# Reviewing a nanobody interface on a Bradyrhizobium multiubiquitin domain

This site asks a binder to cover charged and nonpolar surface at the same time. A helix presents the acids D28 and E29 alongside Q32 and I33. Nearby strands set the nonpolar P19, A21 and L25 among T24 and the acids E8 and E67, and a loop adds P36 and G37. Covering polar groups strips them of water, a cost that must be repaid through hydrogen bonds, charge pairing or close fit.

The target is a multiubiquitin domain-containing protein from Bradyrhizobium, possibly just one domain of it: MANDKEKEVKIVVNGTEHPVAKGTLTFDELTQIAFPGHPTDPNIVFSVTYDKAAQKPDHGSLLPGQEVEVKNHTVFDVTQTNRS

The starting binder is a 124-residue nanobody: QVQLVESGGSLVQPGGSLRLSCAASGRTNSLLAAGWFRQAPGKEREFVAAIRLLTGRTNYADSAKGRFTLSRDNTKNTVYLQMNSLKPDDTAVYYCAASTKVLLSGPGERYDYWGQGTQVTVSS

In silico complex, binder last:
Amino acid sequence: MANDKEKEVKIVVNGTEHPVAKGTLTFDELTQIAFPGHPTDPNIVFSVTYDKAAQKPDHGSLLPGQEVEVKNHTVFDVTQTNRS
Amino acid sequence: QVQLVESGGSLVQPGGSLRLSCAASGRTNSLLAAGWFRQAPGKEREFVAAIRLLTGRTNYADSAKGRFTLSRDNTKNTVYLQMNSLKPDDTAVYYCAASTKVLLSGPGERYDYWGQGTQVTVSS
């Protein structure tokens, strides 16, 4: 269906392109894109930063429970850190 | 390694309702989207509806809007398609599909896992 294809954008996560639905992405969706299937573990901390987002400001940090509006070429850096 | 099992397909009269279920098992924690496709004899498989599993947000094909409702039960790793006001044109095999991508619609190559299909027949 042509309308459905027109509702995708390509974002960059840790240097790799990902097709996603146009609109917003959540912190939890982004950590799963970057580290597919990662466990829920209190000793694992994720950091998400973005640039060229479809919102103002178009750059910053995304915290758990937050969303960011994306467009083509929105860039995310997602890092994982163990507390030990 | 994800397995999807559809259920709920049946014969129903025009104007009737059906509820399809799709249960996922295996390594489901990487899944970010699930959806339904359908294929009638002699036709290409077409998109019906998709849901973002972490948010519950949905997308519907024009043919499904207003009549079909896609929902999820996170505790059972199951999605449901409630189909109301069924018409003969809805007759098809309905397939559940799941993806590690966030809510993608259109061609089925966006979906990594597929069920076996369940037959829905709408006939007087």

Numbering runs sequentially along each chain and follows no antibody scheme. All structures and binding effects here are a model's predictions, presumably reasonable but not measured.

At the start, the binder's CDR1 meets target G37 through N29 and target Q32 through L32. In CDR2, R52, L54 and R57 face the target's acids and T24. In CDR3, K101 and R110 lie against target P19, while V102 makes a backbone-to-backbone hydrogen bond with target A21 and nestles among target L25, E29 and I33. Each variant is built on the best design so far, called the reference, and compared with it.

## The helix face and the P19 strand

The first variant is L54W/N59R. In the binder's CDR2, L54 rests against target D28 and E29, and N59 only grazes target K7. Introduced into the reference, the pair produces no net change in predicted binding and is not kept.

W54 extends the helix contact to target Q32, and R59 hydrogen-bonds to the backbone of target D4 and K5 while lying along E6. CDR1 adjusts too: binder R27 bonds to the backbone of target P36, binder N29 trades its bond to G37 for one to H38, and binder L32 reaches target I33. The added contacts may only repay the cost of ordering long side chains and a flexible stretch near the target's N-terminus.

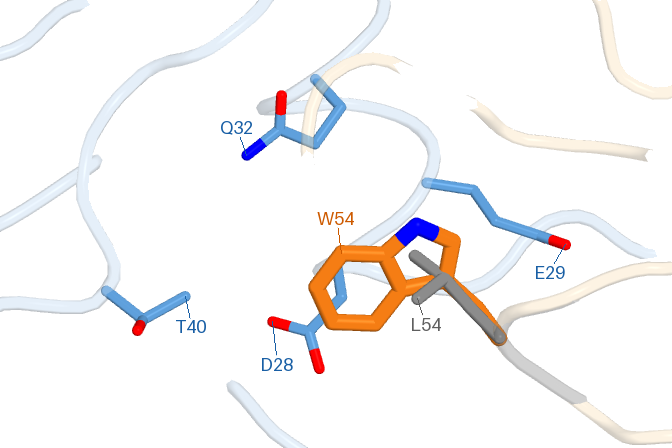
L54W near target D28, E29, Q32 and T40, with the old side chain in gray, the new one in orange and target residues in blue. The close-ups each come from a single predicted structure, whose polar contacts are dashed; the text counts only contacts that most of the models share.

L103F changes a CDR3 leucine that makes only glancing contact with target A21. The substitution reduces predicted affinity for the target, and the leucine stays. F103 lies against target E8, P19 and V20, but binder R57 loses its hydrogen bond to target T24. A rigid ring here may nudge the nanobody enough to spoil a polar contact elsewhere.

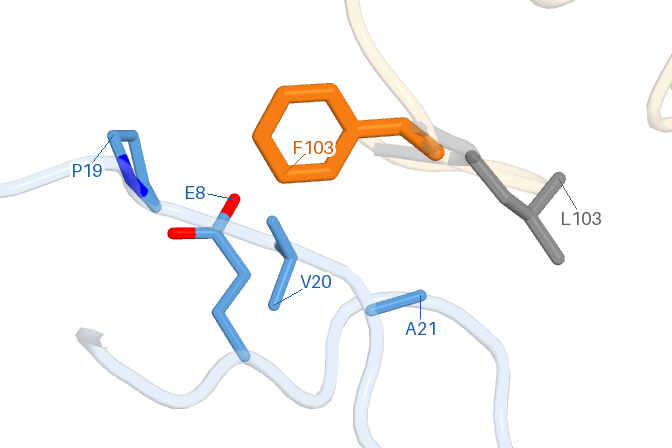
L103F beside target E8, P19, V20 and A21.

A33S alters a CDR1 alanine with no consistent contact with the target. If the mutation goes ahead, the reference is expected to be outperformed as a binder, so this variant becomes the new reference. S33 has no consistent target contact either, leaving the gain unexplained by the interface. Its hydroxyl might help organize the binder's own loops.

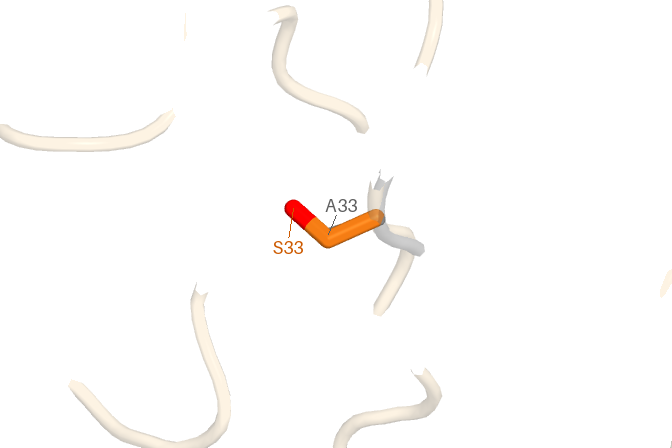
A33S, with no target residue close enough to be drawn.

## CDR2 and CDR1 along the helix

R52S/N59Q returns to CDR2. Binder R52 hydrogen-bonds to the backbone of target T24 and forms a salt bridge with target E29, while binder N59 has no lasting contact. In simulations of the complex, the variant is predicted to bind far less favorably than the reference and is dropped.

The model cannot place this variant reliably, so there are no new contacts to read. Serine is too short to span arginine's distance and has no charge to offer E29. That makes R52S the likelier cause, although N59Q is not tested separately.

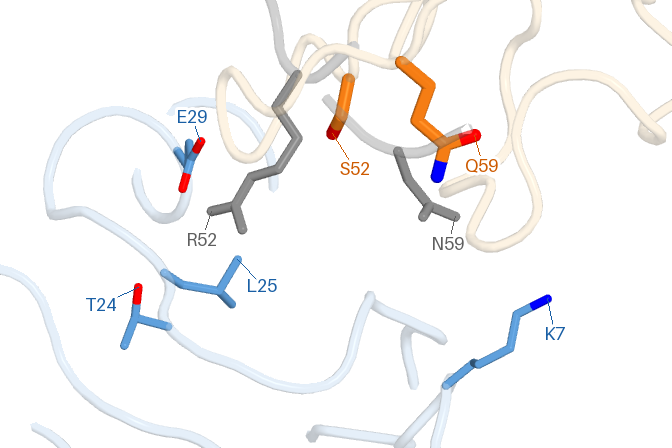
R52S/N59Q with target K7, T24, L25 and E29.

L54P/N59T replaces the binder leucine lying over target D28 and E29, along with the same uninvolved asparagine. Introduced into the reference, these mutations produce a large loss in predicted binding and are discarded. Again no dependable docked structure emerges. Proline restricts the backbone and removes an amide hydrogen, so it could distort the CDR2 turn next to R52, but the threonine may share the blame.

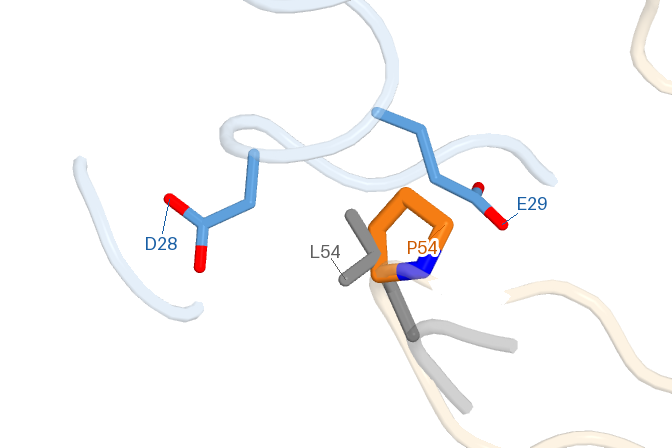
L54P beside target D28 and E29.

L32F/G106A changes two binder loops. L32 in CDR1 leans on target Q32, and G106 in CDR3 just brushes target E8. The double substitution sharply reduces computed affinity, and the reference stands.

F32 touches both Q32 and I33 of the target, while A106 makes no regular contact. Three other contacts disappear: binder S30 with target P36, binder L54 with target D28, and binder L104 with target A21. The larger ring may prop the binder away from the helix, or CDR3 may need a backbone shape that glycine adopts more easily.

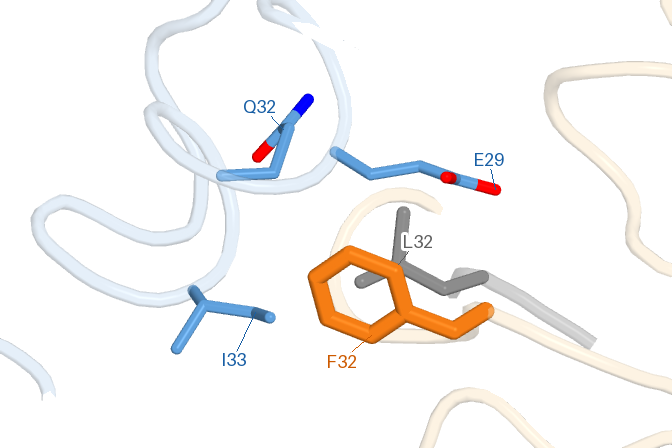
L32F with target E29, Q32 and I33.

## CDR3 beside target E8

S105A removes the hydroxyl from a binder serine that lightly skims target K7. If it goes ahead, the reference is predicted to be about matched as a binder, so the serine is retained. A105 has no persistent target contact. In this version of the loop, the hydroxyl apparently contributes little.

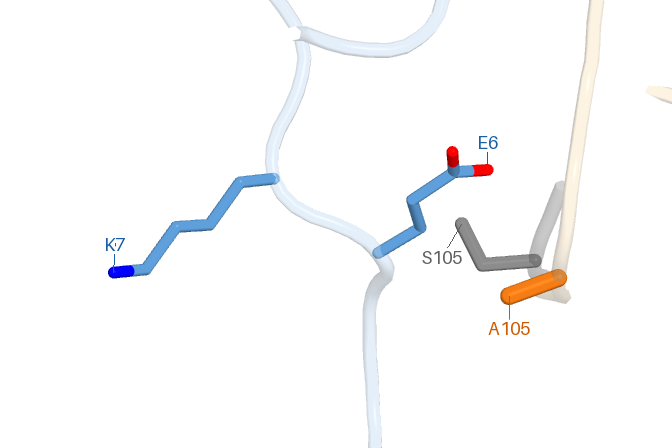
S105A near target E6 and K7.

A34V/R110Y combines a CDR1 position that does not engage the target with a CDR3 arginine that forms a salt bridge to target E8 and lies against target P19. In simulations, the variant is predicted to bind more favorably than the reference and replaces it, carrying S33 along.

Y110 gives up the salt bridge but lies against both E8 and P19, and binder S105 gains a hydrogen bond to E8. Aromatic rings fit well against proline, and an exposed salt bridge can be worth little in water, so the exchange is plausible. V34 still makes no steady target contact, but it could improve the binder's internal packing, and the credit cannot be divided.

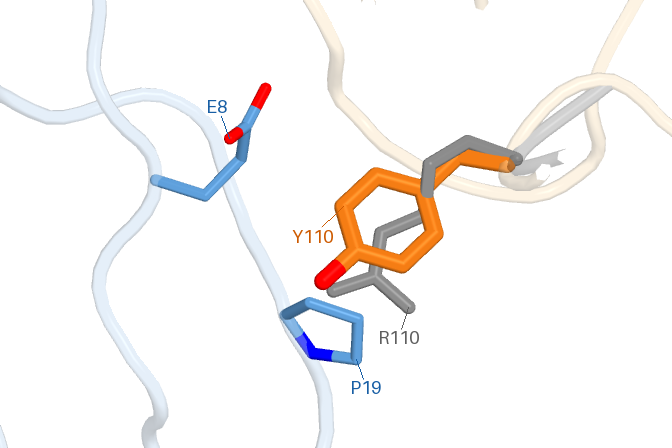
R110Y with target E8 and P19.

S105L/P107H acts on this adjusted loop. Binder S105 now hydrogen-bonds to target E8 and the backbone of target E6, while binder P107 sits at the edge of contact with E8. Introduced into the reference, the pair produces a loss in modelled binding and is not adopted.

L105 rests on target E6 and H107 on target K5, but the serine's hydrogen bonds are gone. The earlier tolerance of alanine belongs to a design without those bonds, so the hydroxyl may matter more now. Removing proline could also loosen the loop.

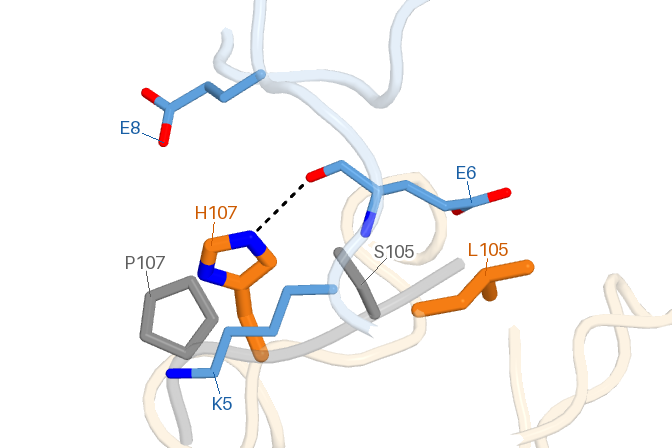
S105L/P107H with target K5, E6 and E8.

## The acidic patch and the CDR3 contact near A21

R52A/L54P changes both the binder arginine linking target T24 and E29 and the leucine covering target D28 and E29. The substitutions greatly reduce predicted affinity and are rejected. The model finds no trustworthy placement for the nanobody. Losing the charge pair and constraining the CDR2 backbone could each be enough, and this variant cannot distinguish them.

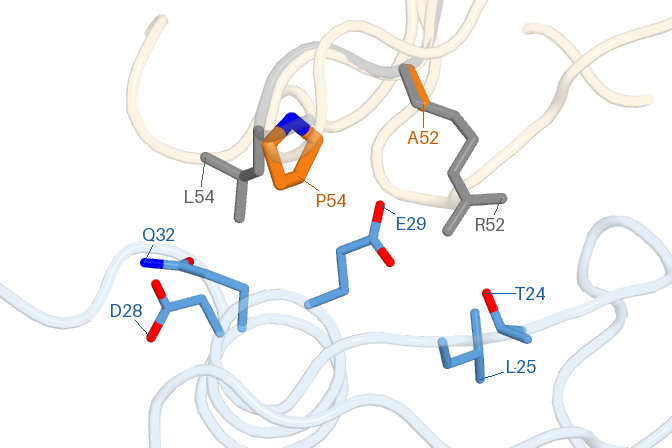
R52A/L54P laid onto the earlier design's pose, with target T24, L25, D28, E29 and Q32.

R52Y/R57Y replaces two CDR2 arginines. Binder R52 holds the target's T24 backbone and E29, and binder R57 hydrogen-bonds to T24 and pairs with target E67. If these mutations go ahead, the reference is expected to be the better binder by a wide margin, so it is kept.

The binding mode becomes too uncertain to interpret. Tyrosine can donate a hydrogen bond but cannot balance an acid's charge, and two rigid rings probably fit poorly where flexible arginines reach in. The exchange accepted at binder position 110 does not seem to transfer to this patch.

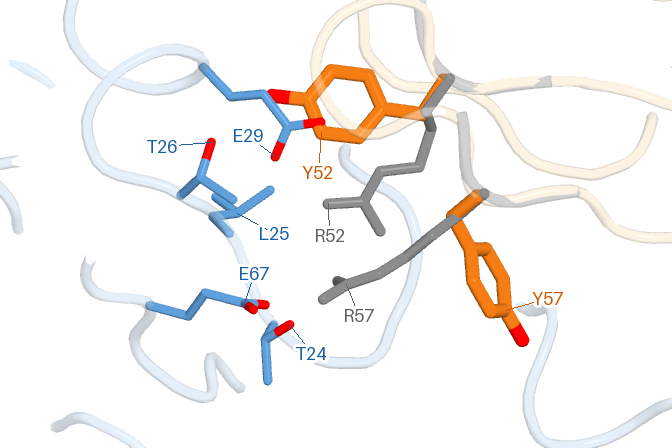
R52Y/R57Y laid onto the earlier design's pose, with target T24, L25, T26, E29 and E67.

L103N puts a polar amide in place of the binder leucine, which now lightly touches target E8 and A21. In simulations, this variant is computed to bind far less favorably than the reference and is set aside.

N103 only grazes target P19, and the nanobody shifts on the target. Binder N29 loses its packing against target G37, binder K101 leaves target P19, and binder S105 loses its bond to target E8. Taken with L103F, this suggests that the position helps seat CDR3 and needs a nonpolar side chain of moderate size, despite its sparse contacts.

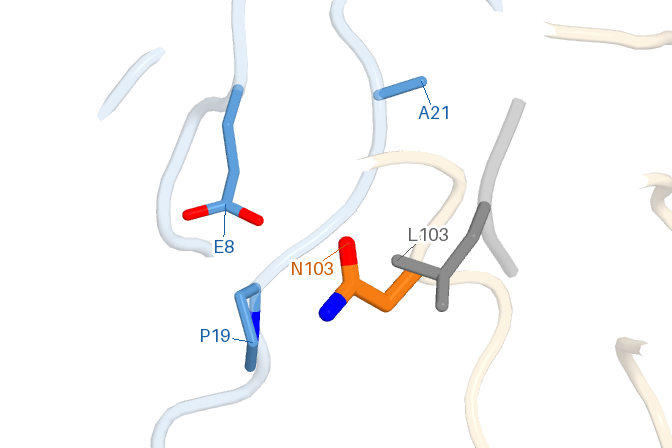
L103N near target E8, P19 and A21.

R52K keeps the positive charge of the binder residue that bonds to the target's T24 backbone and pairs with E29. Introduced into the reference, it produces a loss in predicted binding, so arginine remains. K52 preserves both interactions, and the contacts alone do not explain the drop. Arginine's broad, flat guanidinium group may serve two partners with better geometry than lysine's single ammonium group. The much larger losses in variants with serine, alanine or tyrosine here are consistent with charge also mattering, though each includes a second mutation.

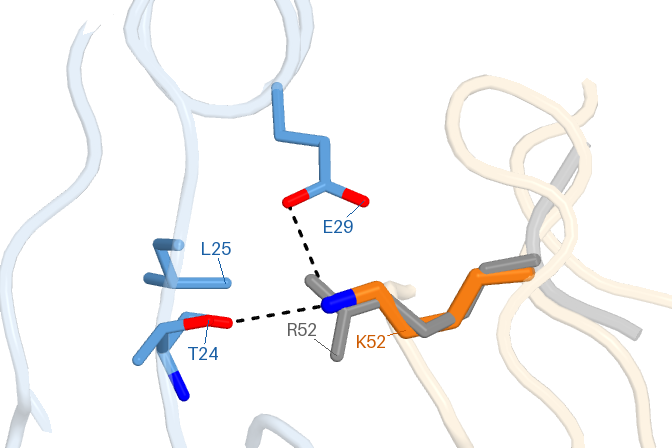
R52K with target T24, L25 and E29.

## The rim of the site

T55Y/K101I changes binder T55, which sits in light contact with target T26 and E29, and binder K101, which lies along target P19. The double substitution severely reduces modelled affinity and is not carried forward. No reliable arrangement of the complex is found. Tyrosine might crowd the start of the target's helix, while branched isoleucine might fail to follow lysine's path across P19 and removes a positive charge facing an acidic site.

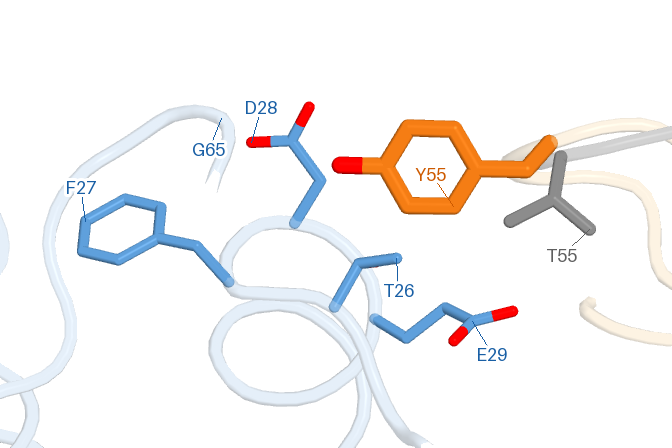
T55Y laid onto the earlier design's pose, with target T26, F27, D28, E29 and G65.

L32F/Y110S alters the binder leucine against target Q32 and the tyrosine against target E8 and P19. If it goes ahead, the reference is predicted to be much the better binder, and both original residues stay. The model again fails to settle on a bound position. Serine cannot cover the surface that tyrosine does, which offers one explanation. Both variants containing L32F also fare badly, casting suspicion on that mutation without isolating it.

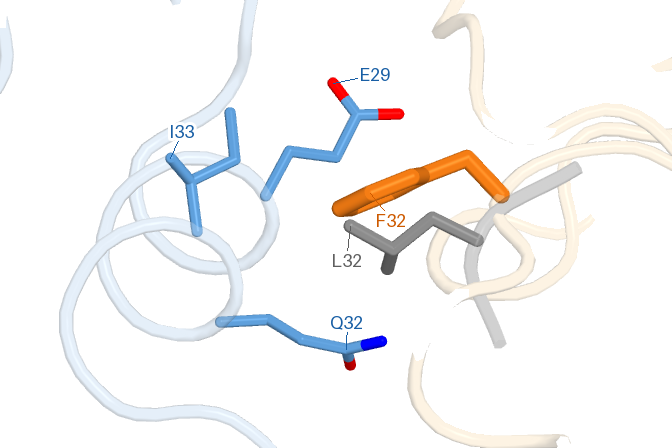
L32F beside target E29, Q32 and I33.

S30I/L103I changes binder S30, which rests against target P36, and binder L103, with its slight contacts to target E8 and A21. In simulations, the variant is predicted to bind more favorably than the reference and takes its place.

I30 lightly touches target P36 and G37, and I103 skims target E8, P19 and A21. Such faint contacts do not account for the gain. Isoleucine preserves the size and nonpolar character suggested for position 103, and its branching near the backbone might steady either loop. Neither mutation can be credited alone.

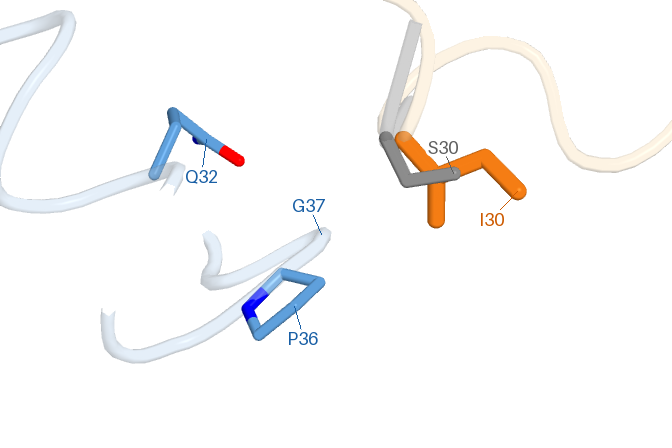
S30I with target Q32, P36 and G37.

## What this target wants from a binder

The best design overall carries S30I/A33S/A34V/L103I/R110Y. It is predicted to bind far better than the start, with a confidently modelled interface.

Its sequence is: QVQLVESGGSLVQPGGSLRLSCAASGRTNILLSVGWFRQAPGKEREFVAAIRLLTGRTNYADSAKGRFTLSRDNTKNTVYLQMNSLKPDDTAVYYCAASTKVILSGPGEYYDYWGQGTQVTVSS

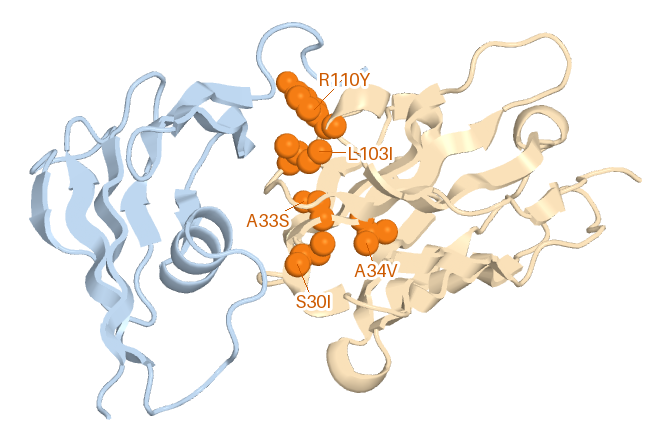
The final complex, with the target in pale blue, the binder in pale orange and the side chains that differ from the start as orange spheres.

The predictions favor arginine at binder position 52, bridging the target's T24 backbone and E29, where even lysine falls short. Leucines at binder positions 32 and 54 cover the helix at Q32 and at D28 and E29, and tryptophan appears tolerable at 54. Binder N29 holds the target's G37 backbone. Binder R57 pairs with target E67 in earlier designs but is not among the final design's main contacts, so its importance is less certain.

Along the target's strands, the favored designs keep binder V102 bonded through its backbone to A21 and fitted against L25, E29 and I33. That position is never varied, so its role is inferred from structure alone. Binder L104 covers A21, binder K101 and an aromatic Y110 cover P19, and the hydroxyl of binder S105 serves E8. Binder position 103 does best with leucine or isoleucine. Positions with little or no target contact also deserve attention, as A33S shows.

The predictions argue against removing the charge at binder position 52 and against phenylalanine or asparagine at 103. On evidence from paired mutations only, they also discourage proline at 54, phenylalanine at 32, serine at 110, and the combinations T55Y/K101I and S105L/P107H. Bulk that merely adds contacts brings no predicted gain here, and the better designs keep the existing polar anchor at R52 while adjusting the loops around it.